# Mutations in a minibinder against RecX

The target was the regulatory protein RecX from Imperialibacter.

Target sequence: MTEADKKRIKPHLSKMAHYCSMQERAVSDILLKLRSAALSDDDKNHIVATLKKEGFLDEARYARAFANDKFKLNQWGRIKIGYALRMKQVDSAIIEEGLEQIDKEDYQELIATLATRKLKDTRSTSAADRNNKIARFLLQRGFESDLVWKTIQALP

Starting binder: MTEKEKKRLKIFLDKLGAIGDYGPIQLKNLAEMIKRNAAAIASGKLTEEQKEALRKIARLFAEDIAKELEEALEELMKEYEEAKAAE

Predicted structure:
């Protein structure tokens, strides 16, 4: 890499390292930030590789943090979290690893909590209508169908 | 097509594929909801009011799916145009 290459790249590398220090980032976030920079594809690949080597950027760490945040703060199920990570262009194996960090008991407890909360807020014409309304609510949040219906069957 | 155009298009198509995979998952969930009511339907246990409630919730869930996919596509098209303009 020439001295001209280093001079061109260094300000962008420093800026992206700072960007990563503020929160976890996906590779796609870095490439989006660099889209209008006067950089070749090789330059951008070098920046990404350097950020990874220096520990600023790690998509496995990103996926775990993303999954934890969306589960705990937004109360999303794994299907919706996985979809959102695909939209960040995270590899499928990394997505699955990140989703596995969600504690299975905490996951089932959240579904039950949301179902119970929704039950209290739902007006319905029958038990079946009630259950369908609760199911719609949970399914649109990305919880798996078998878990949703199992939870609904356990409702009073 | 230039290499920049090819890369921009590839990102667009990858994300469009993610949207296209997510939709069928949600449609399977809708179908499962309907199937879980099928035994009651087949046995004649549902009143006309209960049948109408099922039709309504199925329609609303289908509308949820459609709205989510439409919003995702609109955001993807906006992102694509912004990427094109930045080049």
């Amino acid at each position: 890499m020439t001295e001209a290459d280093k001079k061109r790249i260094k300000p962008h590398l420093s800026k992206m390292a700072h960007y990563c220090s503020m929160q976890e980032r996906a590779v796609s976030d870095i490439l989006l930030k660099l889209r209008s920079a006067a950089l070749s594809d090789d330059d951008k690949n070098h920046i990404v590789a350097t950020l990874k080597k220096e520990g600023f950027l790690d998509e496995a760490r990103y996926a775990r943090a993303f999954a934890n945040d969306k589960f705990k703060l937004n109360q999303w199920g794994r299907i919706k979290i996985g979809y959102a990570l695909r939209m960040k262009q995270v590899d499928s194996a990394i997505i699955e690893e990140g989703l596995e960090q969600i504690d299975k008991e905490d996951y089932q407890e959240l579904i039950a909590t949301l179902a119970t909360r929704k039950l209290k807020d739902t007006r319905s014409t029958s038990a079946a209508d009630r259950n369908n309304k609760i199911a719609r609510f949970l399914l649109q949040r990305g919880f798996e169908s078998d878990l949703v219906w199992k939870t609904i069957q356990a409702l009073p | 097509m230039t290499e920049k155009e090819k890369k921009r298009l590839k990102i667009f198509l990858d994300k469009l594929g993610a949207i296209g995979d997510y939709g069928p998952i949600q449609l399977k969930n809708l179908a499962e909801m309907i199937k879980r009511n099928a035994a009651a339907i087949a046995s004649g246990k549902l009143t006309e009011e209960q049948k109408e409630a099922l039709r309504k919730i199925a329609r609303l869930f289908a509308e949820d799916i459609a709205k989510e996919l439409e919003e995702a596509l609109e955001e993807l098209m906006k992102e694509y145009e912004e990427a094109k303009a930045a080049e």

All structures and binding effects described here were computed, and none was measured.

## Lys15→Ile and Ala18→Pro

Under Lys15→Ile and Ala18→Pro, the interface was predicted to become far weaker than in the starting design, the first baseline. On the binder's first helix, Lys15 had hydrogen-bonded to the backbone of target Met87, and Ala18 had rested against target Arg86. The mutant could not be placed reliably. Isoleucine's side chain cannot form that bond and proline disrupts helices, so either may have contributed.

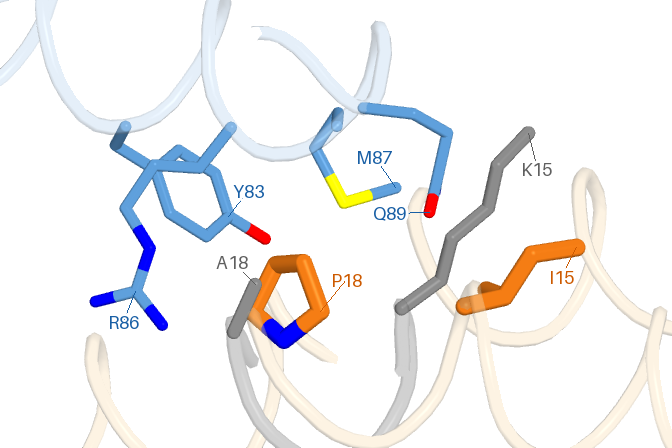
Lys15→Ile and Ala18→Pro beside target Tyr83, Arg86, Met87 and Gln89, with old side chains gray, new ones orange and target residues blue. These views use one predicted model apiece and draw its polar contacts as dashes; the discussion ignores those that don't recur across predictions.

## Gln26→Asn and Ile57→Gln

The computed verdict on Gln26→Asn and Ile57→Gln was greatly reduced binding. Gln26 had only grazed the target, whereas Ile57, on the second helix, had lain against target Asn132, Lys133 and Arg136. No dependable complex emerged, leaving the cause unresolved.

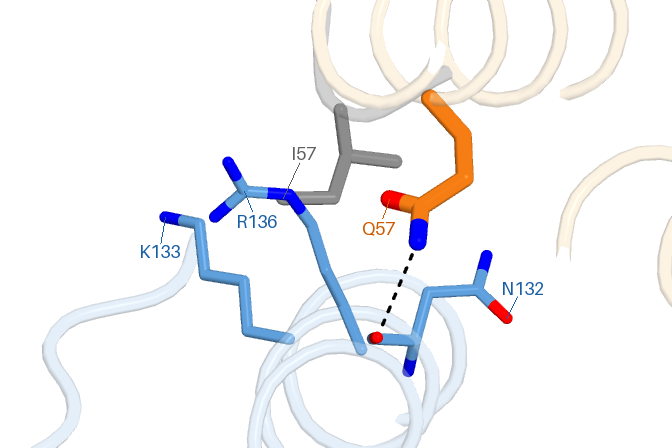
Ile57→Gln beside target Asn132, Lys133 and Arg136.

## Asp21→Asn and Glu68→Tyr

For the binder carrying Asp21→Asn and Glu68→Tyr, predicted association was strongly disfavored relative to the baseline. The two carboxylates, one on each helix, had formed salt bridges with target Arg86 and Lys80, respectively. Removing both charges plausibly explained why the mutant found no convincing binding position.

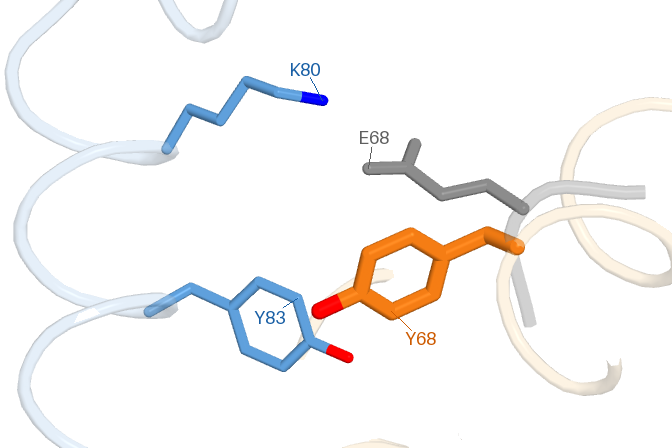
Glu68→Tyr laid onto the baseline pose, beside target Lys80 and Tyr83.

## Met33→Gln and Ala72→Met

Modelling Met33→Gln and Ala72→Met suggested much poorer binding. Met33, on the first helix, had nestled among target Asn132, Ala135, Arg136 and Trp149. Glutamine hydrogen-bonded to Asn132 and still reached Trp149, but lost the other two. On the second helix, Met72 gained packing against target Tyr83. The new interactions may have been poor compensation for the broad nonpolar contact of Met33.

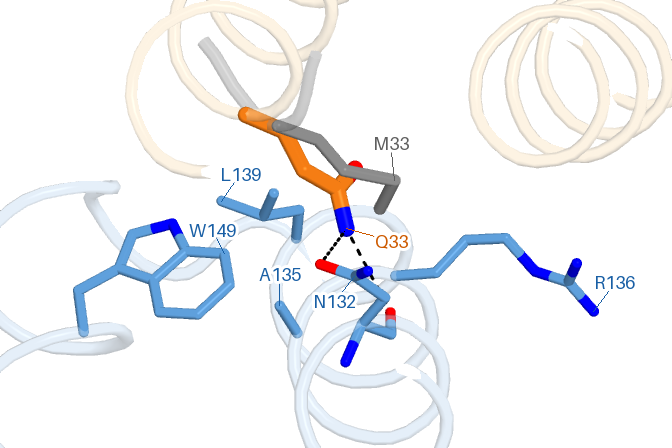
Met33→Gln among target Asn132, Ala135, Arg136, Leu139 and Trp149.

## Gly20→Ser and Gln26→Met

For the Gly20→Ser and Gln26→Met mutant, predicted affinity rose, and it became the baseline. The contacts did not explain the gain: position 20 had no steady partner before or after, and Met26 merely brushed target Leu139, as glutamine had. Both substitutions raise helical propensity, so they may have steadied the first helix.

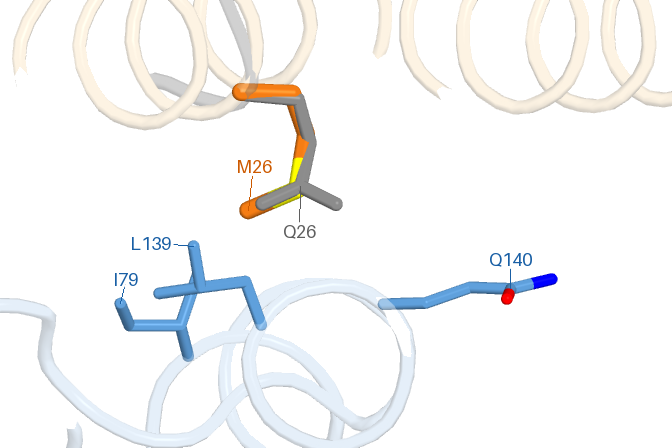
Gln26→Met near target Ile79, Leu139 and Gln140.

## Lys15→Tyr and Ile25→Leu

Lys15→Tyr and Ile25→Leu seemed to diminish computed affinity sharply. Lys15 had engaged target Met87 and Gln89, while Ile25, farther along the first helix, had met target Ile79. The mutant's placement was uncertain, but loss of the lysine's hydrogen bond was again a possible cause.

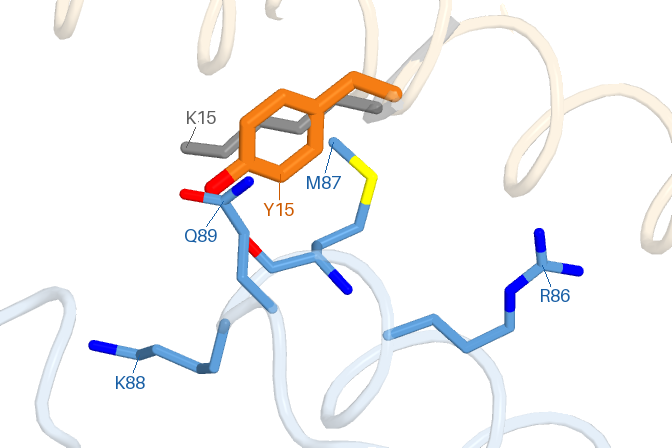
Lys15→Tyr laid onto the baseline pose, beside target Arg86, Met87, Lys88 and Gln89.

## Ala18→Tyr and Asp21→Gln

Under Ala18→Tyr and Asp21→Gln, the interface was expected to become much weaker. Ala18 had fitted against target Tyr83 and Arg86, and Asp21 had paired with the same arginine. No trustworthy pose remained. Crowding by the aromatic ring, loss of the salt bridge, or both could have been responsible.

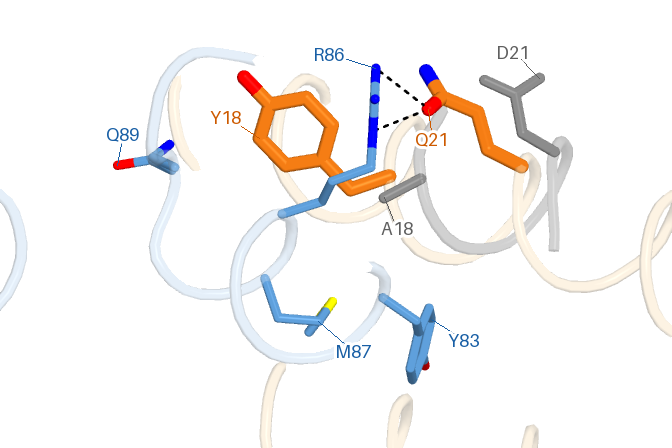
Ala18→Tyr and Asp21→Gln beside target Tyr83, Arg86, Met87 and Gln89.

## Ala18→Val and Ile57→Ala

The predicted verdict on Ala18→Val and Ile57→Ala was improved binding, and both were carried forward. Val18 kept alanine's contacts with target Tyr83 and Arg86 and added Met87, suggesting room for modest nonpolar growth. Ala57 retained only target Asn132. Elsewhere, binder Gln50 gained a hydrogen bond to the backbone of target Thr125 and binder Glu32 reached target Trp149, while some other packing lapsed. Neither mutation could be credited alone.

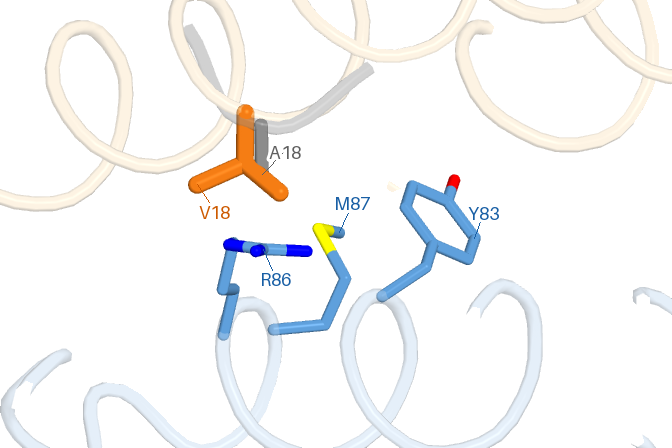
Ala18→Val beside target Tyr83, Arg86 and Met87.

## Ala40→Glu and Met77→Ala

With Ala40→Glu and Met77→Ala, modelled association was disfavored relative to the new baseline. Ala40, on the first helix, had skimmed target Ala128, but Glu40 found no steady partner. Position 77, on the second helix, had none in either form. The effect may have been indirect: binder Tyr22 and Met33 parted from target Ile79 and Arg136, respectively, although binder Glu68 recovered a lapsed salt bridge to target Lys80.

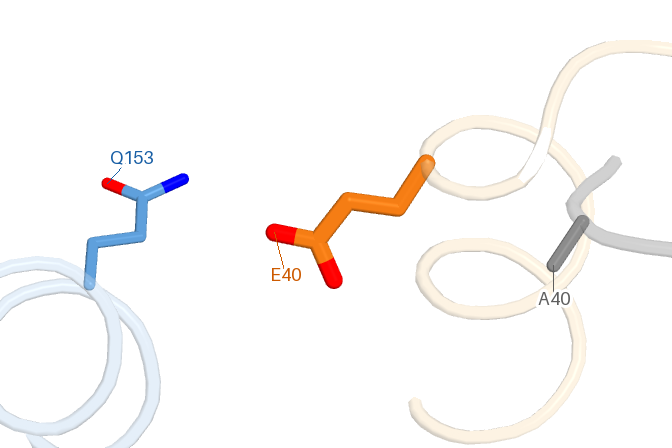
Ala40→Glu with target Gln153, the old binder laid onto the new pose.

## Glu32→Phe and Asp64→Glu

Calculations on Glu32→Phe and Asp64→Glu suggested far poorer binding. Glu32 had leaned on target Trp149, while Asp64, on the second helix, had formed a salt bridge with target Arg136 and a hydrogen bond with target Gln140. The mutant had no well-defined pose. Glutamate preserved the charge at 64, but its extra length may have spoiled the geometry; the new phenylalanine was equally suspect.

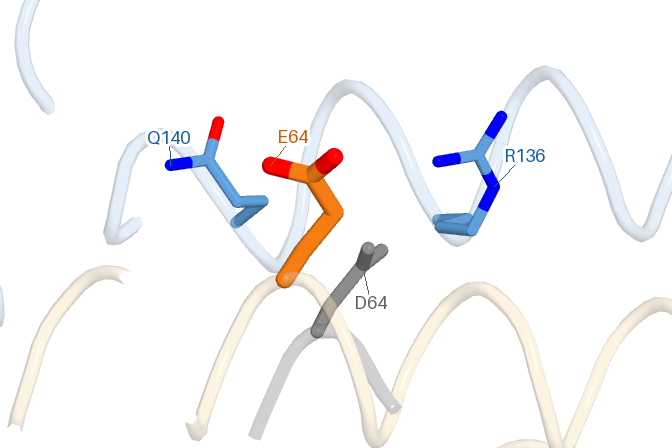
Asp64→Glu beside target Arg136 and Gln140.

## Arg36→Lys and Ala57→Met

For the Arg36→Lys and Ala57→Met mutant, predicted affinity fell. On the first helix, Lys36 kept arginine's contact with target Trp149. Met57 reached target Lys133 and Arg136 as well as Asn132, yet binder Tyr22, Glu32 and Met33 lost their packing against target Ile79, Trp149 and Arg136, respectively. Added bulk on one helix may have loosened the fit of the other.

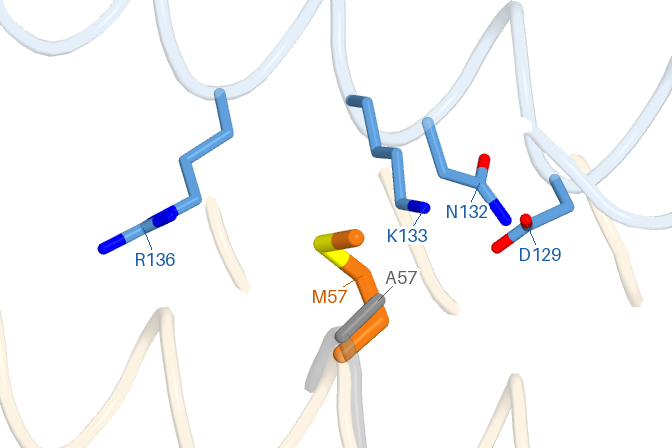
Ala57→Met among target Asp129, Asn132, Lys133 and Arg136.

## Pro24→Ile and Ala40→Glu

Pro24→Ile and Ala40→Glu seemed to enhance modelled affinity, and the pair entered the baseline. This time Glu40 settled against target Ala128. Binder Glu68 again recovered its bridge to target Lys80, while binder Glu32 left target Trp149. Position 24 made no lasting target contact before or after. Since Glu40 had also appeared in a losing mutant, removal of a proline from the first helix was an attractive explanation, though it was never tested alone.

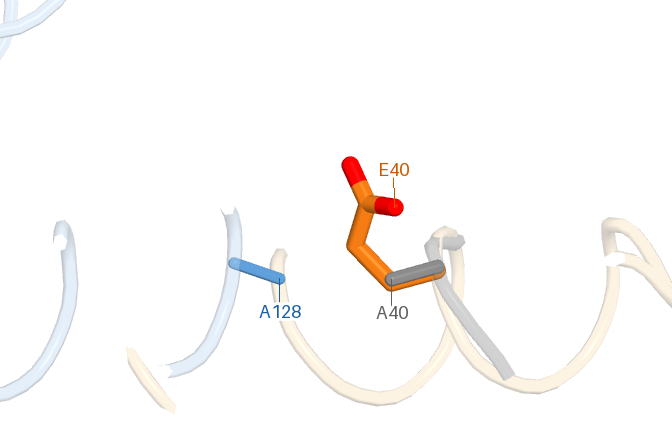
Ala40→Glu beside target Ala128.

## Tyr22→Val and Met33→Trp

Under Tyr22→Val and Met33→Trp, the computed interface became far weaker. Tyr22 had spanned target Ile79 and Tyr83, but valine reached only the latter. Trp33 hydrogen-bonded to target Asn132 and exchanged target Arg136 for Trp149. Binder Asn37 and Gln50 lost their hydrogen bonds to target Asn132 and Thr125, perhaps because the large indole displaced this end of the binder.

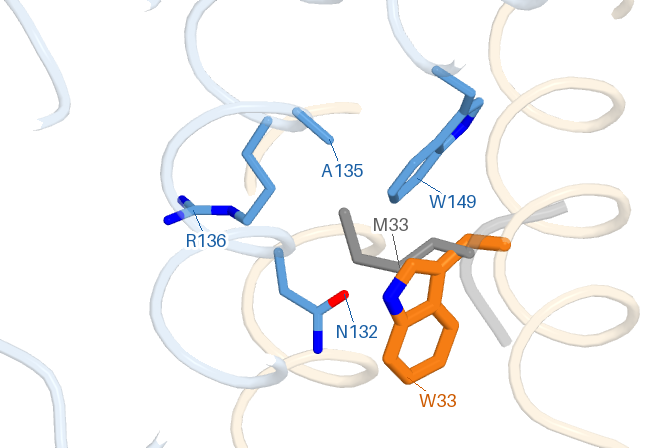
Met33→Trp among target Asn132, Ala135, Arg136 and Trp149.

## Met26→Trp and Gln50→Tyr

Modelling Met26→Trp and Gln50→Tyr pointed to poorer binding. Trp26 made fuller contact with target Gln140 than methionine had. On the second helix, Tyr50 lay against target Ala128, giving up glutamine's backbone hydrogen bond and packing at the target's Thr125–Ser126 loop. That loss may have outweighed the gains, which included a salt bridge from binder Lys56 to target Asp129.

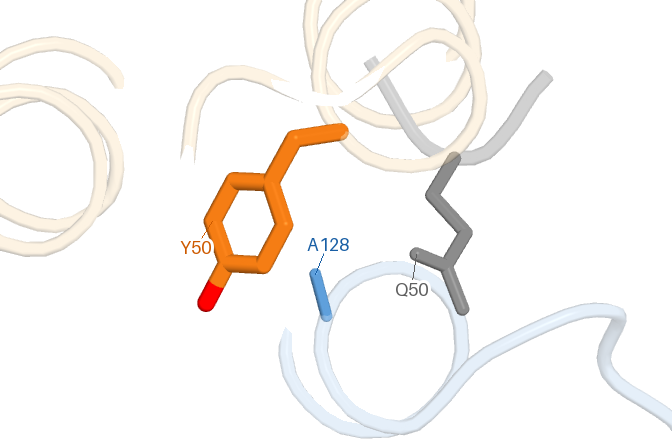
Gln50→Tyr beside target Ala128, the old binder laid onto the new pose.

## Ala57→Gln and Asp64→Tyr

For the binder carrying Ala57→Gln and Asp64→Tyr, predicted association was roughly on par with the baseline, which was retained. Tyr64 gave up the salt bridge to target Arg136 but hydrogen-bonded to the backbone of target Gln140, and binder Glu68 lost its bridge to target Lys80. Gln57 may have compensated by touching target Lys133 and supplying a hydrogen bond to Arg136.

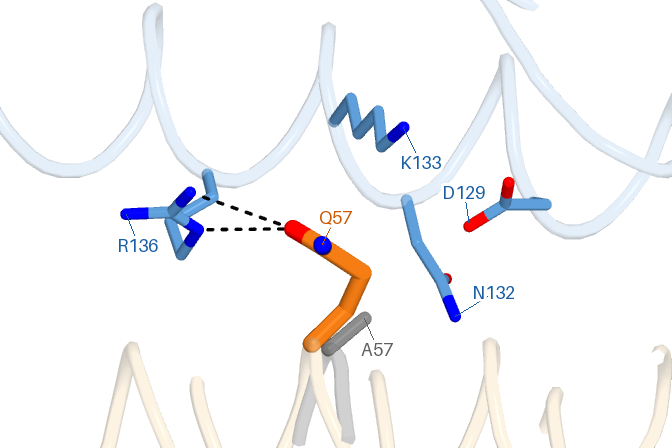
Ala57→Gln among target Asp129, Asn132, Lys133 and Arg136.

## Tyr22→Leu and Glu40→Lys

Calculations on Tyr22→Leu and Glu40→Lys suggested poorer binding. Like valine before it, Leu22 held target Tyr83 but missed Ile79. Lys40 made only glancing contact with target Ala128, where glutamate had packed, and binder Gln50 released target Thr125. Either the shorter reach at 22 or the charge reversal at 40 could have mattered.

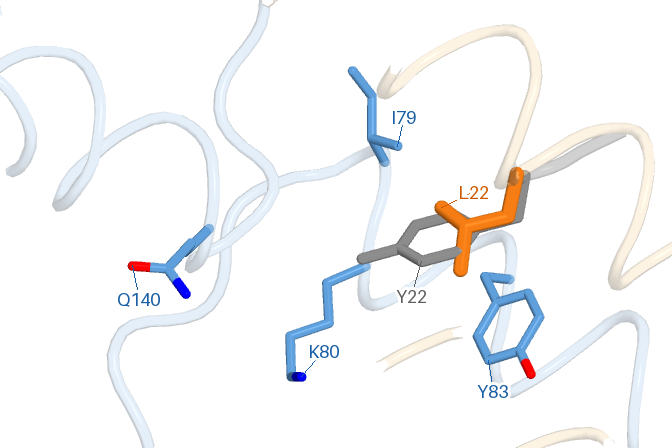
Tyr22→Leu near target Ile79, Lys80, Tyr83 and Gln140.

## The final design and the preferences of RecX

The best design carried Ala18→Val, Gly20→Ser, Pro24→Ile, Gln26→Met, Ala40→Glu and Ile57→Ala. It was predicted to bind far better than the starting binder, through a confidently modelled interface.

Final binder: MTEKEKKRLKIFLDKLGVISDYGIIMLKNLAEMIKRNAAEIASGKLTEEQKEALRKAARLFAEDIAKELEEALEELMKEYEEAKAAE

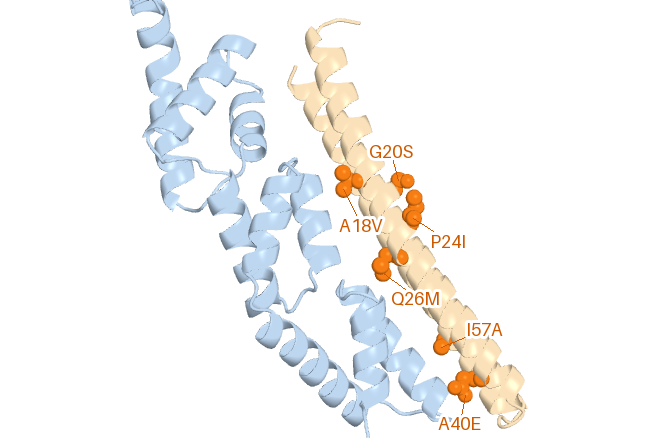
The final complex, with the target pale blue, the binder pale orange and side chains that differ from the start as orange spheres.

Because mutations came in pairs, preferences at single positions remained inferences. On the binder's first helix, the predictions favored a lysine at 15 to bond to the backbone of target Met87, a compact nonpolar residue at 18, and a carboxylate at 21 facing target Arg86. They also favored a tyrosine at 22 spanning target Ile79 and Tyr83, and a flexible methionine at 33 against target Asn132 and Arg136. Positions 20, 24 and 26 made little contact and appeared to benefit from residues better suited to a helix.

On the second helix, the predictions favored a glutamine at 50 for the backbone of target Thr125, an alanine at 57, and acidic residues at 64 and 68 opposite target Arg136 and Lys80, although binder Gln57 with Tyr64 served about as well. They argued against proline within the first helix, large aromatics at 18, 33 or 50, smaller aliphatics at 22, and neutralizing the charges at 15 and 21.